A helical protein surface that mixes exposed hydrophobic side chains with lysines and arginines poses an awkward chemical problem: a binder has to cover the greasy parts without stranding charged groups away from water. The antibiotic biosynthesis monooxygenase from Nostoc presented such a site to an antibody Fv.

The target sequence: MSSKPITVLVSVRTKPGMEEAYKKELMNVLKHVFAEPNLLNFKVNQNPHDPTRFMFYETWADKNDFETAQLNRPYRKPYLKRTKNLLAEPSQWTIWETILSLKTN

The starting antibody: VH: EVQLLESGGGLVQPGGSLRLSCAASGFTFSDALLSWVRQAPGKGLEWVSAIFANFDSAYYADSVKGRFTISRDNSKNTLYLQMNSLRAEDTAVYYCAKFDIKLEAIAFWGQGTLVTVSS VL: DIQMTQSPSSLSASVGDRVTITCRASQSVSDYLNWYQQKPGKAPKLLIYAANKLQSGVPSRFSGSGSGTDFTLTISSLQPEDFATYYCQQDLYSPLTFGQGTKVEIK

Predicted complex (target, then binder):
């Protein structure tokens, strides 16, 4: 069985005062990410009590594609270079498999 | 079908201000990535600014940064460009443009509105 | 910023000619390269995206090739409606940048 969907949680913390600069770089990369055929969902969240903190909730159709192809896309290189000095720490991410889901109308 | 209609162009003195509007239809406005692209008379195309309509931040060309502000009103399906501290080199036809996510390219353009900055 | 240099800046050709326009990026843009056609007094029209993919409704006489830094737009048999200015445009780096344009005129 090749593709189980995965959930990726990304944690980002900017340096104080760099939130708007970071959002601009995020917009530039997300226009390419949103075109990815294996992307199922992508949410950008910002902590309302600490605006330096962002969390991305991402769902991808295929773990192997995510780990091998998605992270190596050429469009990620400008983003990584330009955001390096905007972040207080390296971004962190974890991969999860969904074991229960409830959809409400 | 996608339709984009610019308005608000005109003659303005250097240092003045002008606000351009782009009325949009034929797509879900709040999901769109929208841009302003300009063309000086007899010259090539220059990208000016872009915004996702559902995001609170935007990107600007260095030539306009600090002077121009892109914004939108999702209830009116309208994109704006506020232009302050206008200079002669801002004289151009300004196009409203829509990025097509699947193509990863600007695929739809309005007819443009002329801004002339002259004494 | 990525500089996009087109060649030639203008050319004259007859109906039926094969026309080739080149575009060079100052650094690699992978395949994030688009071609636009613009007629006088009109908005640009997307012809080619992703270096070599034809936009819906564009005639098959148009084709694109290249990757990295060197790209080509080809019109295999020029038609009267193809007299226009053509622009390449990269979309890997912000700001998005255009070539200076190539004007194709009737001989």
């Amino acid at each position: 069985m090749s593709s189980k969907p995965i959930t990726v949680l990304v944690s980002v913390r900017t340096k104080p005062g760099m939130e708007e600069a970071y959002k601009k770089e995020l917009m530039n990369v997300l226009k390419h990410v949103f075109a990815e055929p294996n992307l199922l969902n992508f949410k950008v969240n910002q902590n309302p009590h600490d605006p330096t903190r962002f969390m991305f909730y991402e769902t991808w159709a295929d773990k192997n594609d995510f780990e091998t192809a998605q992270l190596n896309r050429p469009y990620r290189k400008p983003y990584l270079k330009r955001t390096k000095n905007l972040l207080a720490e390296p971004s962190q991410w974890t991969i999860w498999e969904t074991i229960l889901s409830l959809k409400t109308n | 079908e996608v339709q984009l209609l610019e308005s608000g162009g005109g003659l303005v003195q250097p240092g003045g201000s002008l606000r351009l509007s782009c009325a949009a239809s034929g797509f879900t406005f709040s999901d769109a990535l929208l841009s302003w692209v300009r063309q000086a008379p007899g010259k090539g195309l220059e990208w000016v600014s872009a915004i996702f309509a559902n995001f609170d931040s935007a990107y600007y060309a260095d030539s306009v940064k600090g002077r121009f502000t892109i914004s939108r009103d999702n209830s009116k399906n309208t994109l704006y460009l506020q232009m302050n501290s206008l200079r002669a080199e801002d004289t151009a036809v300004y196009y409203c443009a829509k990025f097509d996510i699947k193509l990863e390219a600007i695929a739809f353009w309005g007819q443009g509105t002329l801004v002339t900055v002259s004494s | 910023d990525i500089q996009m240099t087109q060649s030639p800046s203008s050319l004259s050709a007859s109906v039926g000619d094969r026309v080739t326009i080149t575009c060079r990026a100052s650094q690699s843009v992978s395949d994030y390269l688009n071609w636009y056609q613009q007629k006088p007094g009109k908005a640009p029209k997307l012809l080619i995206y992703a270096a070599n993919k034809l936009q819906s409704g564009v005639p098959s006489r148009f084709s694109g090739s290249g990757s990295g830094t060197d790209f080509t737009l080809t019109i295999s048999s020029l038609q009267p409606e193809d007299f226009a200015t053509y622009y390449c445009q990269q979309d890997l780096y912000s700001p998005l940048t255009f070539g200076q344009g190539t004007k194709v005129e009737i001989k």

All structures and binding outcomes described here were computed, and none was checked by experiment. Residues are numbered sequentially along each chain, without an antibody numbering scheme.

In the starting model, the heavy-chain loops lay along a target helix, from K23 through M27 and K31 to F34 and A35. The light-chain loops met target N28, K31 and H32 and reached across to P74, Y75, P78 and R82. Each trial made its swaps on the best design so far, called the baseline.

Trial 1 made the heavy-chain swap S57T in CDR-H2, where the serine rested against target K23. The outcome was a binder predicted to be on par with the baseline, so the swap was not kept. Threonine stayed on K23, reached target K24 and hydrogen-bonded to E20. However, heavy-chain Y59 left target N28 and light-chain L92 left target P74, losses that may have offset the local gains.

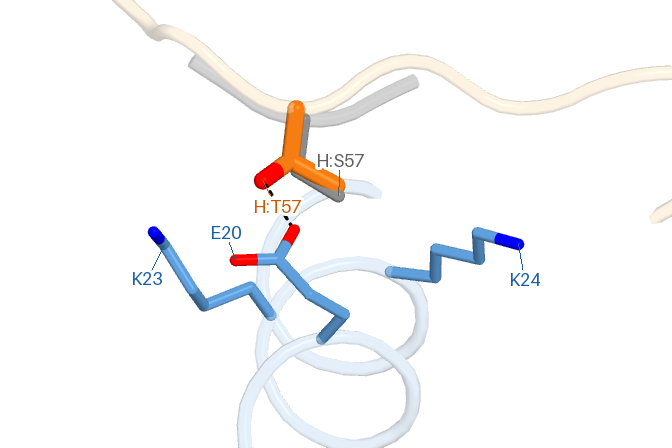
Heavy-chain S57T beside target E20, K23 and K24, with the old side chain gray, the new one orange and target residues blue. Dashes in these pictures mark polar contacts in a single prediction; the text counts only contacts that most of the models share.

Trial 2 tested light-chain D91N in CDR-L3. The aspartate formed a salt bridge with target K31 and a backbone hydrogen bond with H32. Engineered into the baseline, the swap loosened predicted binding greatly and was discarded. The variant could not be placed reliably on the target. Since asparagine keeps the shape of aspartate without its charge, that charge probably helped to anchor the starting design.

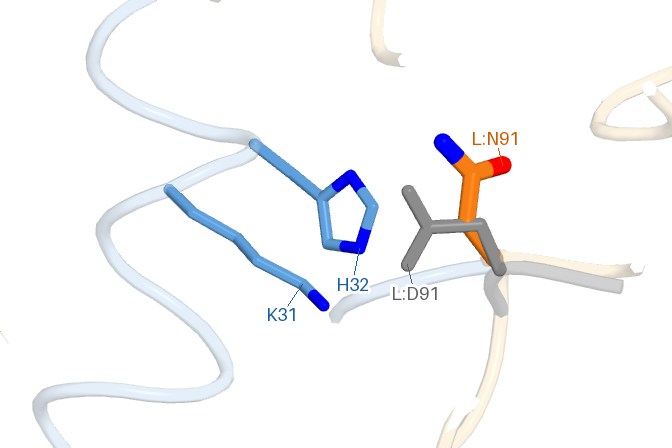
Light-chain D91N laid onto the earlier design's pose, with target K31 and H32.

Trial 3 introduced heavy-chain F55Q, replacing a CDR-H2 ring that lay against target K23 and M27. The variant's modelled engagement with the target faded sharply, and phenylalanine stayed. No dependable binding geometry emerged. A polar amide is plausibly a poor cover for methionine and the hydrocarbon stem of lysine, both of which suit an aromatic face.

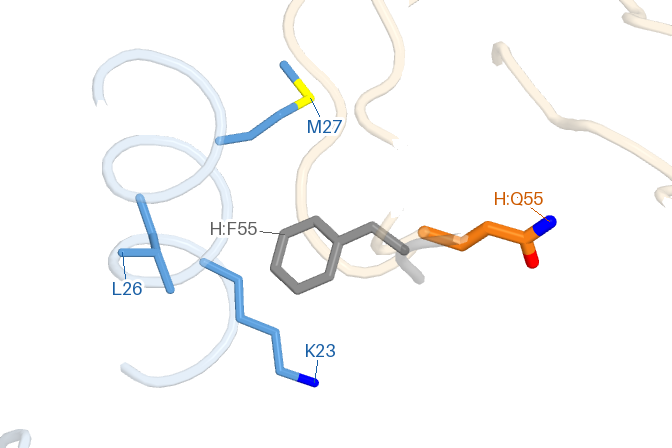
Heavy-chain F55Q laid onto the earlier design's pose, with target K23, L26 and M27.

Trial 4 combined heavy-chain I51L with light-chain Y93D. The isoleucine only grazed target M27, while the tyrosine, in CDR-L3, leaned on target P78. For this variant the predicted strength of binding grew substantially, and both swaps entered the baseline.

Heavy-chain L51 remained marginal, whereas light-chain D93 kept the P78 contact and added a salt bridge to target R82. That charge pair seemed the likelier cause, although neither swap was tested alone. The neighbours also adjusted: light-chain D91 traded its salt bridge with target K31 for a backbone hydrogen bond, light-chain L92 gained a backbone bond to H32, and light-chain S94 lost one to R82.

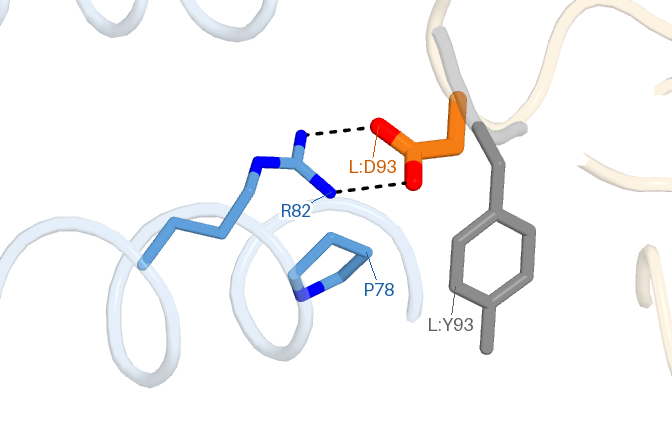
Light-chain Y93D with target P78 and R82.

Trial 5 paired heavy-chain L51F with light-chain Y32K. The leucine brushed target M27, and the CDR-L1 tyrosine sat against target H32 and Y75. When the pair was introduced, the modelled complex was weaker, so neither was retained. Phenylalanine found no steady contact, lysine scarcely reached the two target rings, and heavy-chain F52 lost target K31. Lost aromatic packing was a reasonable explanation, though the bulkier residue in CDR-H2 may have contributed.

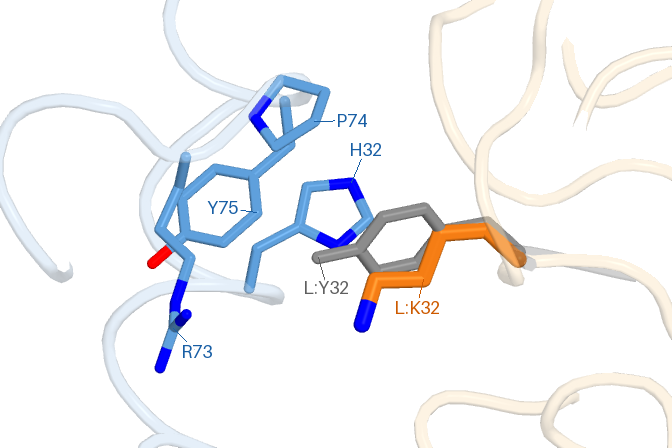
Light-chain Y32K with target H32, R73, P74 and Y75.

Trial 6 made heavy-chain A50G/D56T in CDR-H2. The alanine skimmed target M27, and in this baseline the aspartate made only glancing contact with target E20 and K23. The swaps left the binder's predicted hold about as it was and were not adopted. Both new residues stayed at the fringe. Small additions elsewhere, including heavy-chain F52 against target L30 and heavy-chain Y59 against K24, brought no evident benefit.

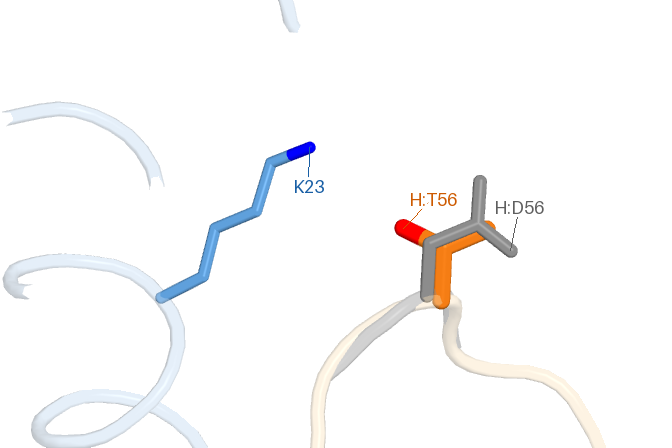
Heavy-chain D56T with target K23.

Trial 7 joined heavy-chain D56I to light-chain Y32V. The aspartate lay at the edge of target E20 and K23, while the tyrosine pressed against H32 and Y75. The result was a binder predicted to be far looser than the baseline, and it was dropped. There was no trustworthy pose from which to read contacts. As in trial 5, removal of the tyrosine ring was a suspect, but again it was not isolated.

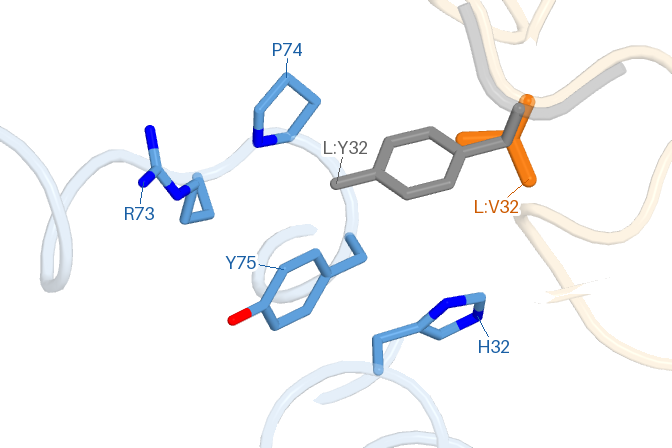
Light-chain Y32V with target H32, R73, P74 and Y75.

Trial 8 tested light-chain S94D, at a CDR-L3 serine that hydrogen-bonded to target N28. Built into the baseline, the swap tightened predicted binding and was carried forward. Aspartate nestled against N28, made a backbone hydrogen bond with it and formed a salt bridge to target K31. Light-chain D93 also gained a hydrogen bond to N28, while light-chain D91 lost its backbone bond to K31. The carboxylate probably helped by pairing with the lysine while preserving polar contact with the asparagine.

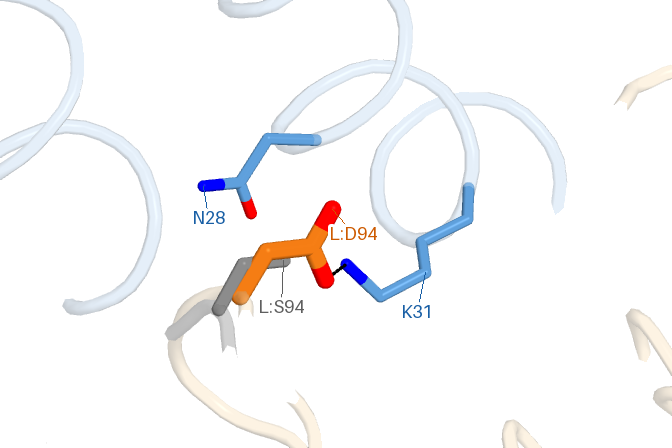
Light-chain S94D with target N28 and K31.

Trial 9 introduced heavy-chain D56T/F99L. The aspartate now had a salt bridge with target K23, and the CDR-H3 phenylalanine lay against target K31. The variant's computed engagement remained steady, and the baseline stood. Threonine only brushed K23, and leucine had no lasting target contact. Giving up both interactions at no clear cost suggested that neither bore much load; exposed salt bridges often contribute little because water competes for both partners.

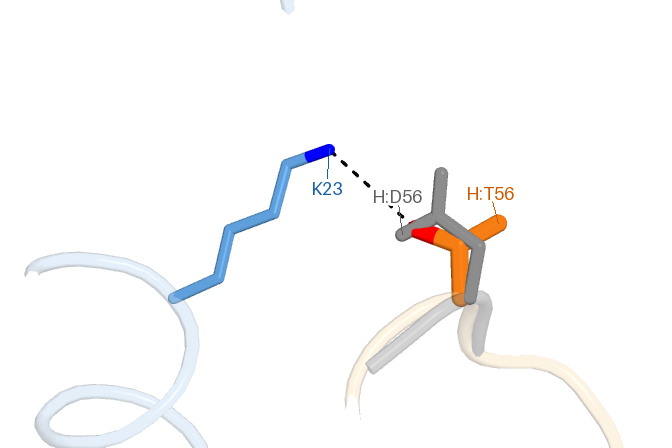
Heavy-chain D56T beside target K23.

Trial 10 made heavy-chain S57T/F99H, changing the serine on target K23 and the phenylalanine on target K31. The predicted strength of binding grew, and both swaps joined the baseline.

Threonine touched both K23 and K24 of the target, while histidine had no steady partner. Heavy-chain Y59 gained target M27, and heavy-chain K102 took over target A35 from its neighbour I101. Heavy-chain K65 no longer sat near the like charge of target K24, although heavy-chain D56 lost its salt bridge. Since S57T alone had been neutral in the starting design, the gain may have come from histidine, the combination or the changed background.

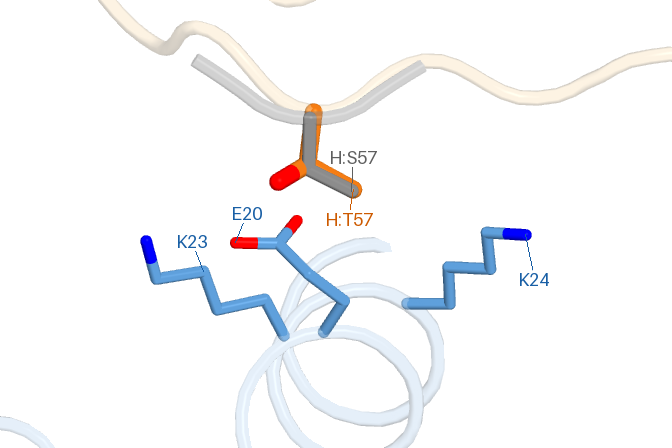
Heavy-chain S57T with target E20, K23 and K24.

Trial 11 tested heavy-chain L51Q/D56E, at residues that only grazed target M27 and K23, respectively. With these swaps in place, the modelled complex was about as tight as before, and they were left out. Glutamine still skimmed M27, and glutamate made no stable contact despite its longer reach. Both positions appeared too peripheral for these changes to matter.

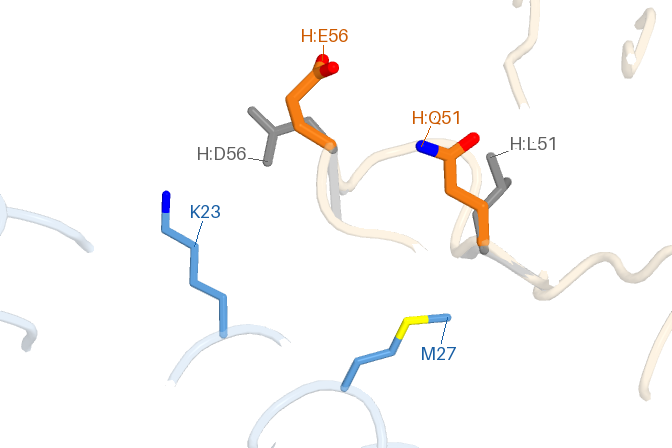
Heavy-chain L51Q/D56E with target K23 and M27.

Trial 12 made light-chain D93E. The aspartate hydrogen-bonded to target N28, rested on P78 and paired with R82. The swap left the predicted hold looser, so aspartate stayed. Glutamate preserved the P78 contact and the salt bridge but lost the N28 bond, and a new backbone bond from light-chain D94 to target R82 did not compensate. With the charge unchanged, the extra methylene presumably put the carboxylate in a less useful place.

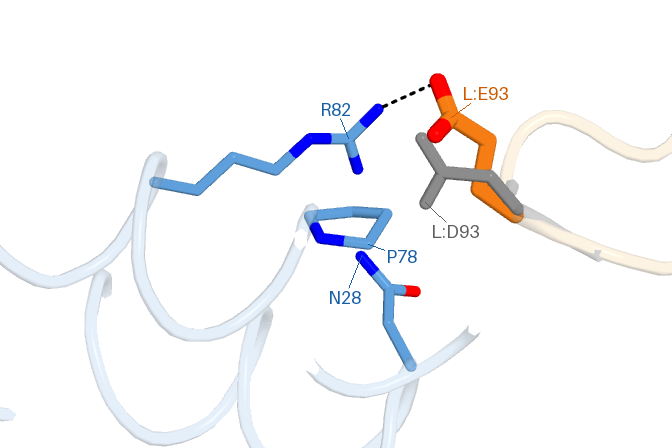
Light-chain D93E with target N28, P78 and R82.

Trial 13 combined heavy-chain I101F with light-chain D93R. The CDR-H3 isoleucine leaned on target F34, and the aspartate engaged N28, P78 and R82. The outcome was a binder expected to be much looser than the baseline, and the pair was discarded. Phenylalanine contacted target K31 as well as F34. Arginine kept P78 but lost the N28 bond and put a positive charge beside R82. Replacing attraction with repulsion was the likeliest problem, though the phenylalanine's share could not be separated.

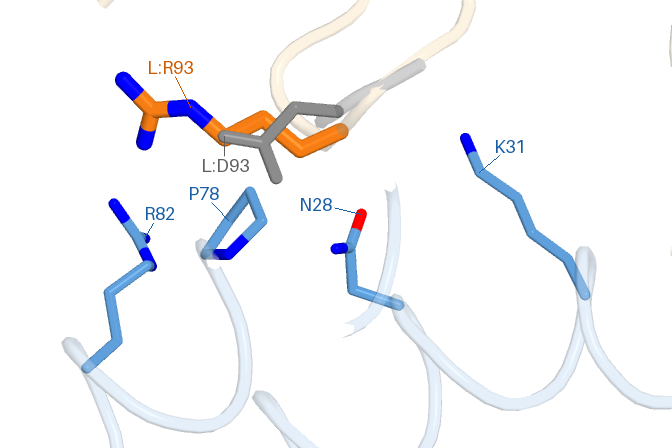
Light-chain D93R with target N28, K31, P78 and R82.

Trial 14 introduced heavy-chain I101D/K102R, at CDR-H3 residues that covered target F34 and A35. Engineered into the baseline, the swaps loosened predicted binding severely and were not kept. Both contacts disappeared. Arginine instead lay against target M18, which aspartate just brushed, suggesting that the binder had shifted. A carboxylate is a poor partner for a phenyl ring and may have dislodged the loop, although both swaps could have played a part.

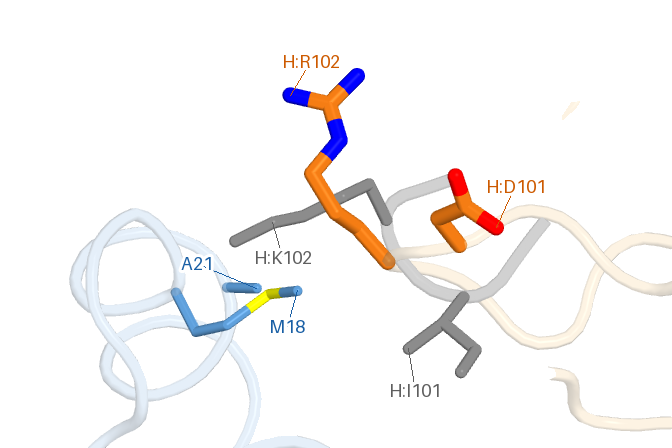
Heavy-chain I101D/K102R with target M18 and A21, the old binder laid onto the new pose.

Trial 15 made heavy-chain L33I/A58L. The CDR-H1 leucine rested against target K31, and the CDR-H2 alanine skimmed M27. The variant's predicted engagement faded, leaving the baseline unchanged. Isoleucine still met K31 and the new leucine had no steady contact, so the direct interactions explained little. The cost may have been indirect, since heavy-chain Y59 lost target M27 and heavy-chain K65 again approached the positive charge of target K24.

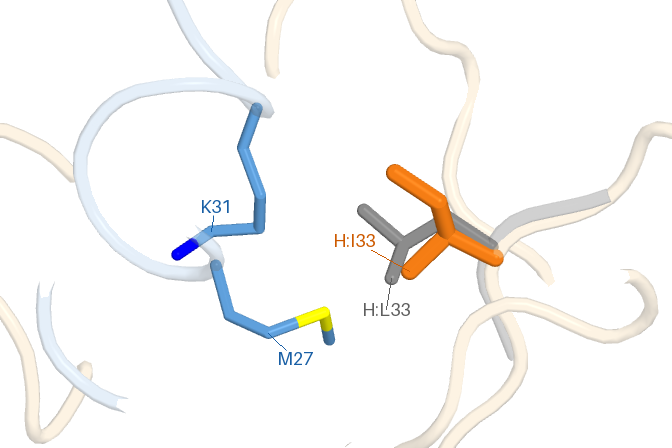
Heavy-chain L33I with target M27 and K31.

Trial 16 paired heavy-chain F55W with light-chain S30A. The phenylalanine lay on target K23, and the CDR-L1 serine on P74. The computed strength of binding persisted at about the same level, and the swaps were not adopted. Tryptophan spread across target K23, L26 and M27, while alanine kept P74. Set beside the glutamine of trial 3, this suggested that an aromatic face suited heavy-chain position 55, with no evident reward for a larger one.

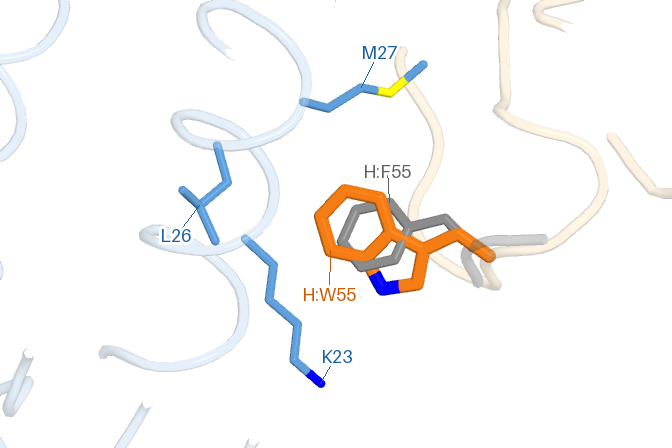
Heavy-chain F55W with target K23, L26 and M27.

Trial 17 combined heavy-chain D56G with light-chain D94S. The first aspartate hardly reached target K23, whereas the second sat against N28 and paired with K31. When the swaps were introduced, the predicted complex was weaker, and both aspartates stayed. Glycine had no steady contact. Serine hydrogen-bonded to N28 but gave up the salt bridge, and light-chain D91 paired with K31 instead. Together with trial 8, this pointed to the value of a charge at light-chain position 94, though glycine's flexibility might also have mattered.

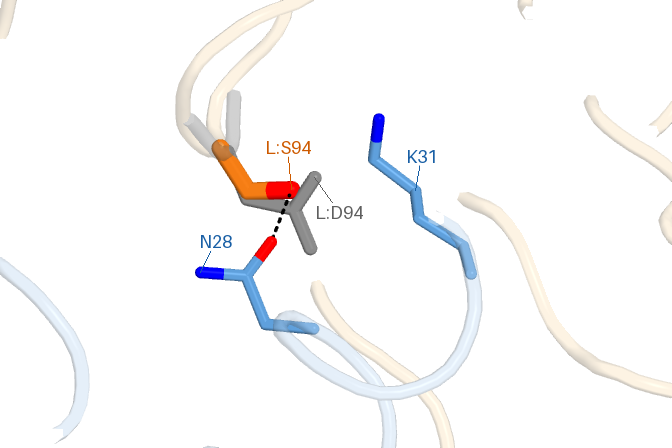
Light-chain D94S with target N28 and K31.

Trial 18 joined heavy-chain A58M to light-chain D93L. The alanine grazed target M27, and the aspartate contacted N28, P78 and R82. The pair left the binder's modelled hold looser and was set aside. Methionine only brushed target K24 and M27. Leucine retained P78 but could make neither the hydrogen bond nor the salt bridge. Those losses were a plausible cause, although enlarging heavy-chain position 58 had also accompanied a decline in trial 15.

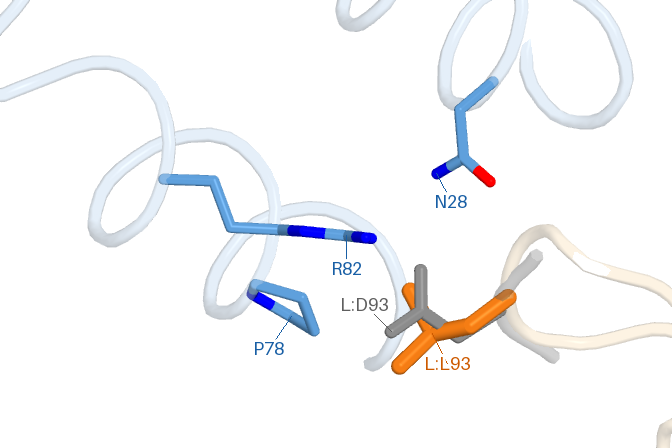
Light-chain D93L with target N28, P78 and R82.

The best design overall was the baseline established in trial 10, carrying heavy-chain I51L/S57T/F99H and light-chain Y93D/S94D. It was predicted to bind far better than the starting antibody, with a confidently modelled interface.

Its sequence: VH: EVQLLESGGGLVQPGGSLRLSCAASGFTFSDALLSWVRQAPGKGLEWVSALFANFDTAYYADSVKGRFTISRDNSKNTLYLQMNSLRAEDTAVYYCAKHDIKLEAIAFWGQGTLVTVSS VL: DIQMTQSPSSLSASVGDRVTITCRASQSVSDYLNWYQQKPGKAPKLLIYAANKLQSGVPSRFSGSGSGTDFTLTISSLQPEDFATYYCQQDLDDPLTFGQGTKVEIK

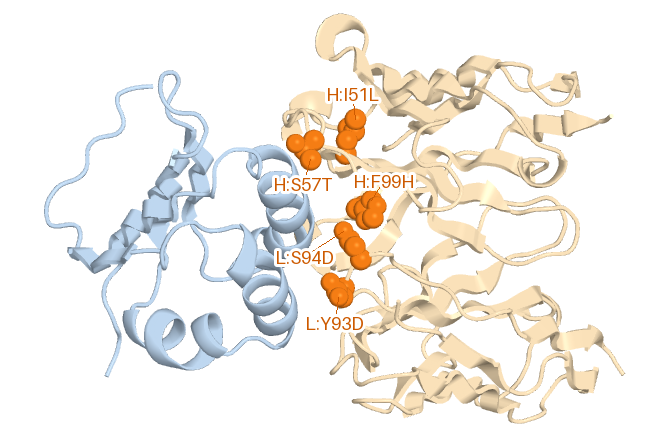
The whole final complex, with the target pale blue, the binder pale orange and side chains that differ from the start as orange spheres.

Against this target, the predictions favored short acidic side chains in CDR-L3. Light-chain D93 served target R82 and N28, light-chain D94 served K31 and N28, and neutralizing light-chain D91 was very costly in the starting design. Around this polar cluster they favored aromatic and hydrophobic cover: heavy-chain F55 on target K23 and, judging from paired swaps, light-chain Y32 on H32 and Y75 and heavy-chain I101 on F34. Heavy-chain F52 and E104 and light-chain L92 also carried contacts but were never varied.

Heavy-chain T57 and H99 were favored as a pair, while heavy-chain positions 51 and 56 accepted some substitutions with little predicted effect. The changes to avoid, on these predictions, were lengthening, neutralizing or reversing the acid at light-chain position 93, removing its acidic neighbours, and replacing the groups that covered target K23, F34 and Y75 with small, polar or charged side chains.